User: My target is an SCP domain-containing protein from Propionibacteriaceae: MNRSGKSLVSTAIASAVLGVASMSAPVASAAVQEMNPQEQEVLRLVNVERAKAGCGPVAENPALASSARAHSTDMAQNNYFSHTSQDGRSPFERMRAAGYTGSRMAENIAAGQPTPAAVMESWMNSAGHRANILNCAYTDLGVGYATGGQYGTYWTQNFGG

My starting binder is a nanobody: QVQLVETGGGSVQAGDSLTLSCAASERISSIYVMGWYRQVPGKEREPVAALWIKYDYTNYADSVEGRFTISRDNAKNTMYLRMSSLKPEDTAVYYCAAVRRGGWPDEIDYWGQGTQVTVSS

Predicted starting complex, target first:
């Protein structure tokens, strides 16, 4: 005899699977601009130095990271080295444009250093750069690393608090 | 105070090689980074090469990579720039630069007087 009846229901129930599909929802966290290994190591080394000085740690801030990464990339691609970008913006204007809202801001830059350890050594042996790293009032950091350009590497730290 | 003295500049033909020297007044093993810059009249100095002493690492500007080699001789307290396959565009005054401690390139402490390199076509 024939089949019958079997076709029906099958379909509707399959959907029960799927609260599962909602797994993709956490995209927002992935979009939060993963630090590359060089940027991660700079953050770690900054907090090593801050701990030695008795400061609280800084945390990665997405707006500051976006600002710092963009500035390092811009310097590398356009072969300049300056706190003032070629469109005339200061570090503070770039950080604000990226969405940072803290009242304290500072920037350190460097170019040519081959590793995070090298760039941290350069900055810690510079009184002005060291003062930014060891300012206990900062709570936020963004790090930007780029390759290319006349110096081969470009590094930016944007501090906030 | 570190004093830096460049030598070895001169006039050569396109395709020739030339080696510049930068003698330092103290041991280069105590210097964090040394490098070469060049300047064409009417333009800003531009980086050419750097030698990161502690890290034994070198980097080069794109325009010279593969043609120029930076090196050192610790016993003579001297850094070198071997320039091969020279082009008329390499014509400039070449300066050596150093940072004993501190930021690079924004805190260069010491500059040489410069040596002229002229490359004829």
């Amino acid at each position: 005899m024939n089949r019958s009846g079997k076709s029906l229901v099958s379909t509707a129930i399959a959907s029960a699977v799927l609260g599962v599909a909602s797994m993709s929802a956490p995209v927002a966290s992935a979009a939060v601009q993963e630090m590359n290994p060089q940027e991660q190591e700079v953050l770690r080394l900054v907090n090593v130095e801050r701990a030695k000085a008795g400061c609280g740690p800084v945390a990665e801030n997405p707006a500051l990271a976006s600002s710092a990464r963009a500035h390092s990339t811009d310097m590398a691609q356009n072969n300049y080295f300056s706190h003032t970008s070629q469109d005339g913006r200061s570090p503070f204007e770039r950080m604000r444009a990226a969405g940072y809202t803290g009242s304290r801001m500072a920037e350190n830059i460097a170019a040519g250093q081959p590793t995070p350890a090298a760039v941290m050594e350069s900055w810690m042996n510079s009184a002005g750069h060291r003062a930014n790293i060891l300012n206990c009032a900062y709570t936020d950091l963004g790090v930007g690393y780029a390759t290319g350009g006349q110096y081969g590497t470009y590094w930016t730290q944007n501090f906030g608090g | 105070q570190v004093q830096l003295v460049e030598t070895g500049g001169g006039s050569v033909q396109a395709g020739d090689s030339l080696t510049l020297s930068c003698a330092a007044s103290e041991r280069i093993s105590s210097i964090y980074v040394m490098g070469w810059y060049r300047q064409v009249p009417g333009k800003e100095r531009e980086p050419v090469a750097a030698l990161w002493i502690k890290y034994d690492y070198t980097n080069y500007a794109d325009s010279v990579e593969g043609r120029f080699t930076i090196s050192r001789d610790n016993a003579k307290n001297t850094m070198y720039l071997r320039m091969s396959s020279l082009k008329p565009e390499d014509t400039a005054v070449y300066y050596c630069a150093a940072v004993r401690r501190g930021g690079w390139p924004d805190e260069i402490d010491y500059w040489g007087q410069g040596t002229q390199v002229t490359v004829s076509s």

How does it sit on the target?

Expert: All structures and binding outcomes here are computed, with no measurements behind them. Numbering runs sequentially along each chain, not by an antibody scheme.

The binder's CDR3 pairs backbones with the target, Trp104 to target strand residue Ala111, while neighboring loop residues reach target Phe81, Asn125, Ser126 and His129. In CDR2, Trp52, Tyr55 and Tyr57 surround target Pro114, and Lys54 forms a salt bridge with target Glu121. CDR1's Tyr32 lies against the helix carrying that glutamate, and framework residues Tyr37 and Pro47 meet target Tyr151.

User: Should G102Y be considered a gain-of-binding mutant?

Expert: No, predicted binding falls sharply. Binder Gly102 only grazes target Ser122, Asn125 and Ser126, and the tyrosine mutant yields no reliable pose. CDR3 may lack room for a ring here.

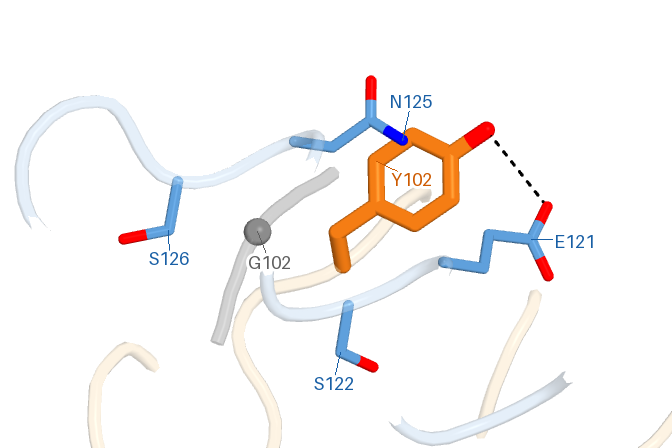
G102Y, with the old residue in gray, the new in orange, and target Glu121, Ser122, Asn125 and Ser126 in blue. The close-ups each come from a single predicted structure, whose polar contacts are dashed; the text counts only contacts that most of the models share.

User: True or false: Y32F would boost affinity for the target.

Expert: True, predicted affinity goes up, and this becomes the working design. The ring still rests on target Glu121 and Ser122 but loses its hydrogen bonds to Ser122 and the Ala118 backbone. The binder's Gly102 backbone now bonds to that serine, so removing the hydroxyl may free it for another partner.

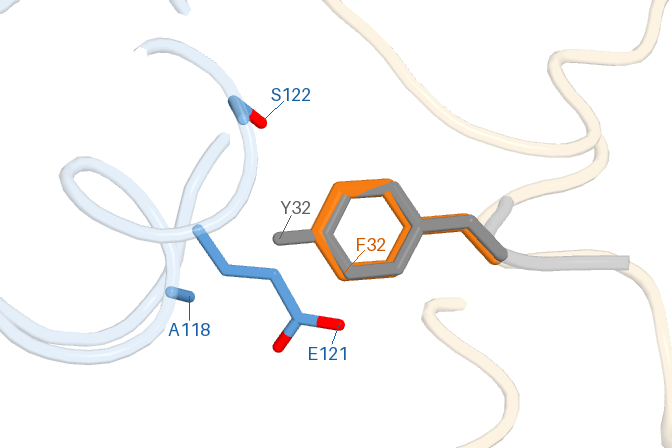
Y32F beside target Ala118, Glu121 and Ser122.

User: Briefly, what is the expected effect of D106Y?

Expert: It is expected to diminish binding greatly. This CDR3 position keeps target Phe81, trades its hydrogen bond to target His129 for packing, and bonds to the target's Ser122 backbone. However, the binder loses Trp104's backbone pairing, Tyr37's packing and Glu107's hydrogen bond, suggesting that the bulk displaces the loop.

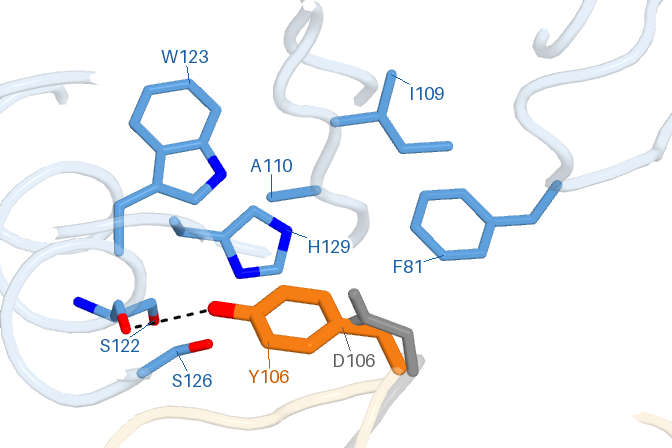
D106Y with target Phe81, Ser122, Ser126 and His129.

User: Does I53P count as a gain-of-binding mutation?

Expert: Yes, it is predicted to gain binding, and it joins Y32F in the working design. Neither residue makes steady target contact. Binder Trp104 gains a backbone hydrogen bond to target Ser122, while binder Asn59 loses one to the target's Gly112 backbone. Proline may stiffen CDR2, but the contacts don't settle the cause.

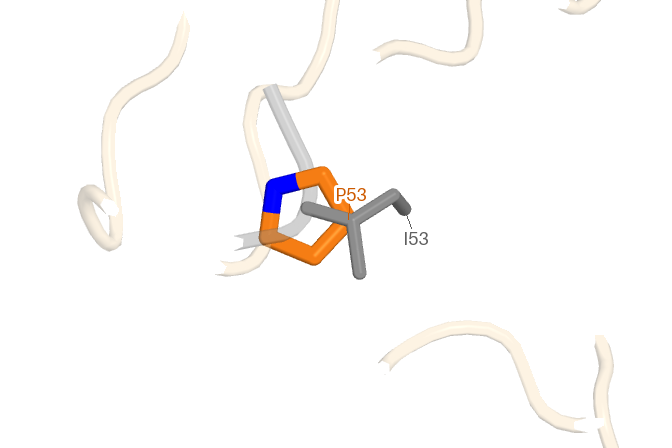
I53P, with no target residue near enough to draw.

User: True or false: W52S would raise affinity.

Expert: False; predicted affinity drops steeply. Binder Trp52 covers target Gly112, Gln113 and Pro114 and hydrogen-bonds to the Gly112 backbone. With serine, no dependable complex emerges, probably because so small a residue cannot span that loop.

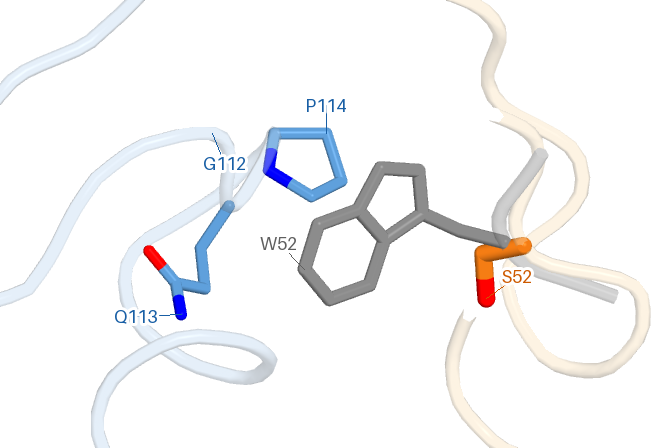
W52S laid onto the earlier design's pose, with target Gly112, Gln113 and Pro114.

User: What should G102Q do to binding?

Expert: It is expected to weaken it severely. Binder Gly102 bonds through its backbone to target Ser122, whereas the mutant cannot be placed with confidence. A flexible, polar side chain seems no easier to accommodate than a ring.

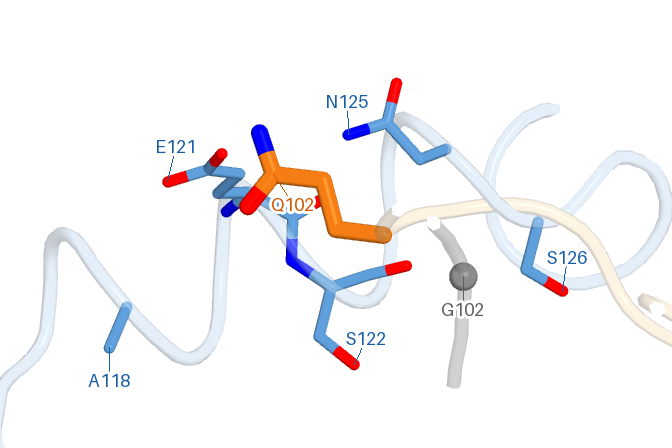
G102Q overlaid on the earlier pose, near target Ser122, Asn125 and Ser126.

User: Is W52H a gain-of-binding mutant?

Expert: No, it shows a large predicted loss, and its pose is uncertain. Histidine is aromatic and can donate a hydrogen bond, but it probably lacks tryptophan's reach across target Gly112 to Pro114.

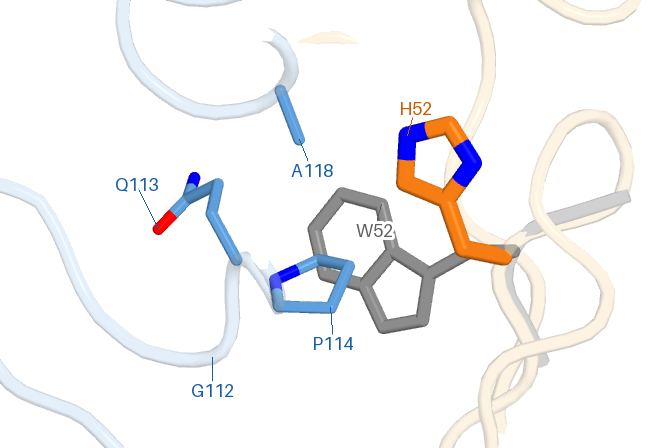
W52H on the earlier pose, with target Gly112, Gln113, Pro114 and Ala118.

User: True or false: N59F would improve affinity.

Expert: False; computed affinity goes far down. Binder Asn59's hydrogen bond to the target's Tyr151 backbone gives way to packing against that residue. New contacts form with target Glu121 and Asn125, but binder Trp52 and Tyr55 leave target Pro114, and Trp52 loses its hydrogen bond. The ring may push CDR2 out of position.

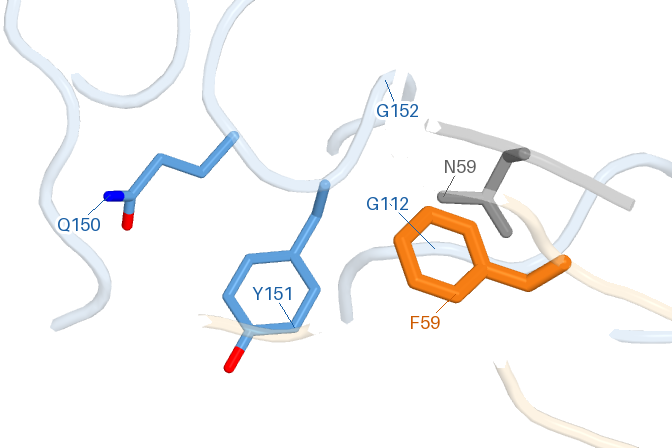
N59F beside target Gly112, Gln150, Tyr151 and Gly152.

User: In short, how is G102A expected to affect binding?

Expert: It is expected to reduce it greatly. No trustworthy pose remains to show the backbone bond to target Ser122. Even a methyl group may crowd this spot, or the loop may need backbone angles that favor glycine.

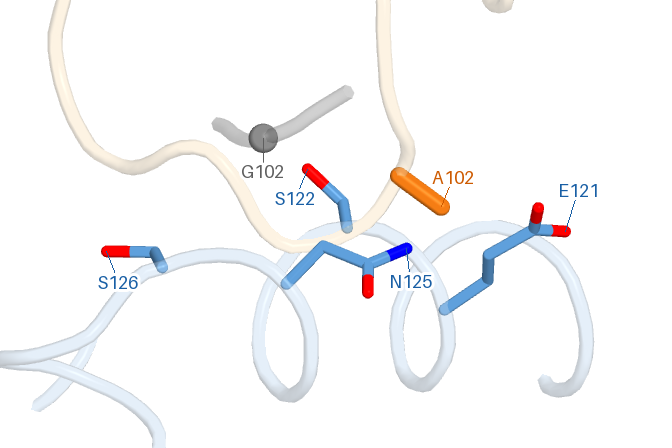
G102A superimposed on the earlier pose, near target Glu121, Ser122, Asn125 and Ser126.

User: Should G103N be classed as gaining binding?

Expert: Yes, predicted binding improves, and the working design takes it on. Binder Gly103 merely brushes target Ser122 and Ser126. Asparagine hydrogen-bonds to target Ser122 and the Ile109 backbone and rests against His129, while binder Trp104 gains contact with target Tyr151. The small amide appears to fill an underused polar space.

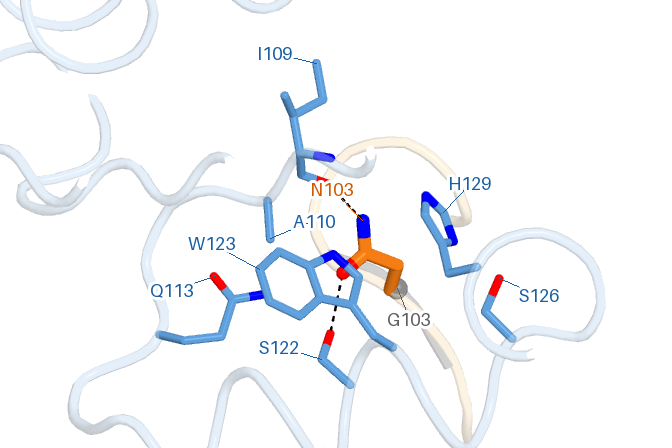
G103N among target Ile109, Ser122, Ser126 and His129.

User: True or false: F32K would strengthen binding.

Expert: False; predicted binding is much weaker. Lysine touches target Glu121 without forming a salt bridge and gives up target Ser122. Binder Arg101 and Trp104 each lose a hydrogen bond, although Asn59 gains one. A flat ring seems to suit this helix better than a flexible charge.

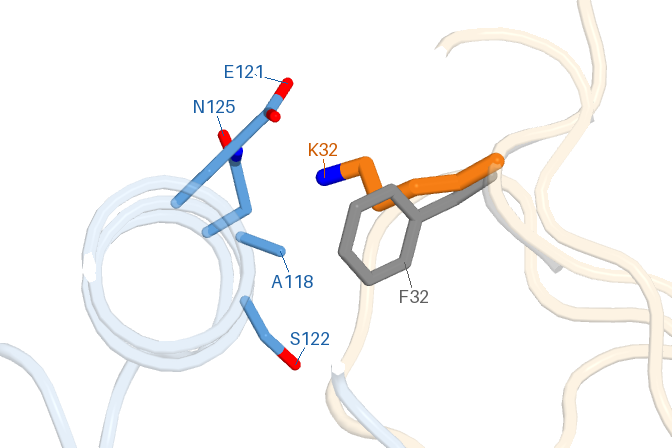
F32K with target Ala118, Glu121, Ser122 and Asn125.

User: What effect is expected from D106L?

Expert: A large predicted drop in binding. Binder Asp106 lies against target Phe81, which might seem to invite a hydrophobic residue, yet leucine gives no convincing pose. Aspartate's polarity or compact shape may matter to the loop.

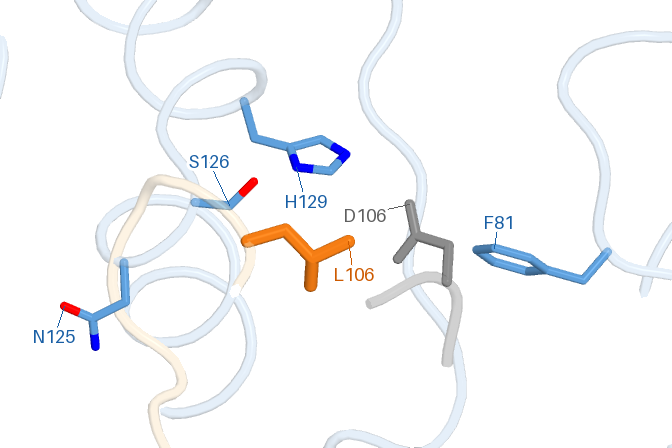
D106L placed on the earlier pose, with target Phe81, Asn125, Ser126 and His129.

User: Would D106N qualify as a gain-of-binding mutant?

Expert: No, it is predicted to lose binding, though less than leucine. Contact with target Phe81 persists, so the contacts don't explain the loss. Since asparagine nearly matches aspartate's shape, the charge may contribute.

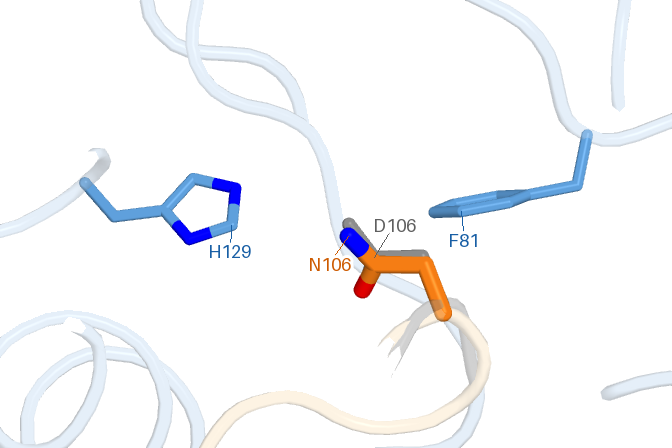
D106N beside target Phe81 and His129.

User: True or false: Y57W would increase affinity.

Expert: False; modelled affinity falls substantially. Either ring touches target Pro114, but binder Tyr55 now loses that proline, and binder Arg101 and Gly102 lose their hydrogen bonds to the target helix. The larger ring may shift how the nanobody sits.

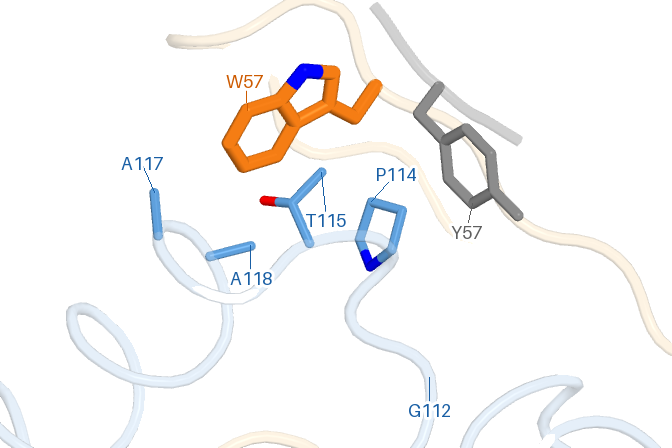
Y57W near target Gly112, Pro114, Thr115 and Ala118.

User: What is the short verdict on E107H?

Expert: It is expected to diminish binding. Glu107 in CDR3 hydrogen-bonds to target Ser126, whereas histidine finds no lasting partner. Binder Asn103 adds packing against target Ser122 and binder Asp106 bonds to target His129, apparently without compensating.

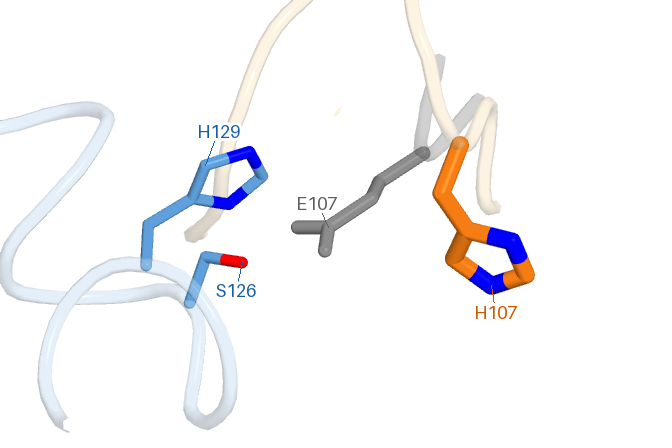
E107H with target Ser126 and His129.

User: Should W104M be considered a gain in binding?

Expert: No, the predicted loss is large. Methionine retains the backbone bonds to target Ala111 and Gln113 and the contact with Tyr151, but not the bond to Ser122. In the binder's framework, Tyr37 loses target Tyr151 and Ala61 loses target Gln150. Tryptophan's bulk may brace this side of the interface.

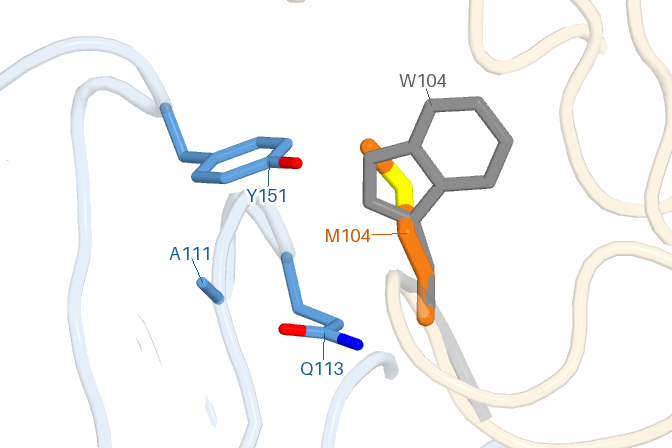
W104M beside target Ala111, Gln113 and Tyr151.

User: True or false: G102L would boost affinity.

Expert: False; predicted affinity plunges. Glycine's backbone bond to target Ser122 gives way to an unresolved pose. Tyrosine, glutamine and alanine behave alike, suggesting that the problem is having a side chain at all.

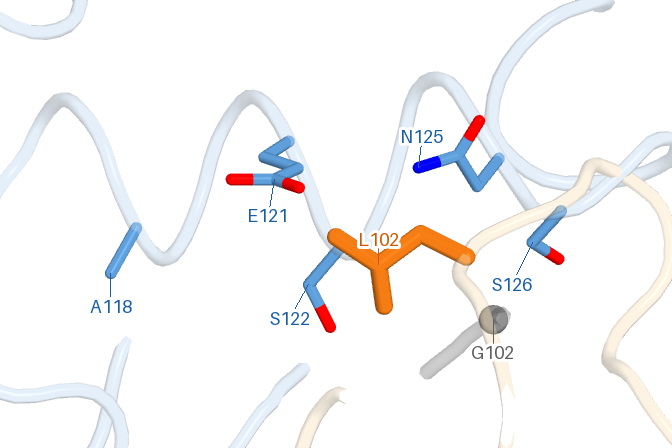
G102L laid over the earlier pose, near target Ser122, Asn125 and Ser126.

User: How is Y55I expected to change binding?

Expert: It is expected to weaken it. Isoleucine keeps target Pro114 but loses tyrosine's packing against Ala118 and hydrogen bond to Glu121, probably because it is shorter and has no hydroxyl. Binder Asn59 gains a bond to the target's Gly112 backbone, while binder Ala61 and Trp104 lose their packing.

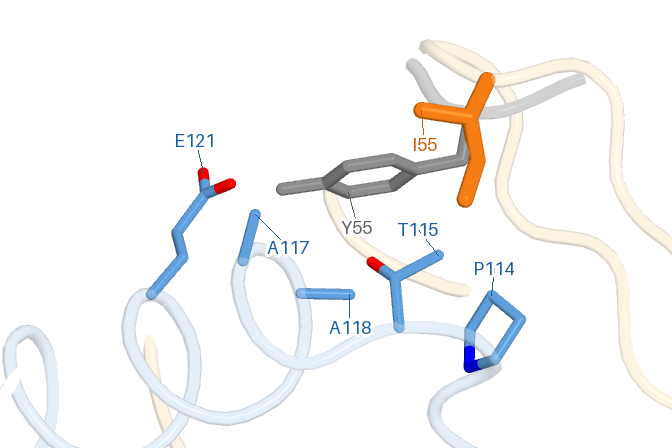
Y55I with target Pro114, Ala118 and Glu121.

User: Which design comes out best, and what does this target want from a binder?

Expert: The best carries Y32F, I53P and G103N. It has a confidently modelled interface and is predicted to bind far better than the start: QVQLVETGGGSVQAGDSLTLSCAASERISSIFVMGWYRQVPGKEREPVAALWPKYDYTNYADSVEGRFTISRDNAKNTMYLRMSSLKPEDTAVYYCAAVRRGNWPDEIDYWGQGTQVTVSS

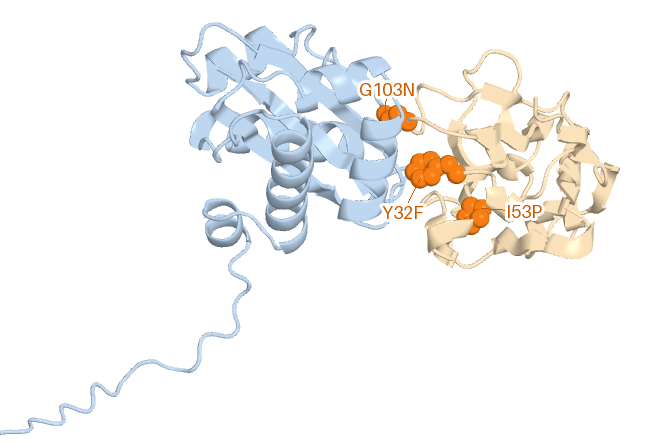
The whole final complex, with the target pale blue, the binder pale orange and the changed side chains as orange spheres.

The predictions favor a closely fitted CDR3: glycine at 102, a small hydrogen-bonding amide at 103, and tryptophan at 104, its backbone paired with the target strand. Acidic residues are preferred at 106 and 107, beside target Phe81 and Ser126 respectively.

Around target Pro114, they favor the binder's aromatic Trp52, Tyr55 and Tyr57, with proline at 53 perhaps shaping the loop. Phenylalanine at binder position 32 suits the target helix, and binder Asn59 supplies a polar partner for the target's Tyr151 backbone. Binder Tyr37, Pro47, Lys54, Arg101 and Pro105 also carry contacts, though no mutant tests them.

The predictions argue against a side chain at binder position 102, smaller residues at 52, 55 or 104, added bulk at 57, 59 or 106, lysine at 32, and removing the acid at 106 or 107.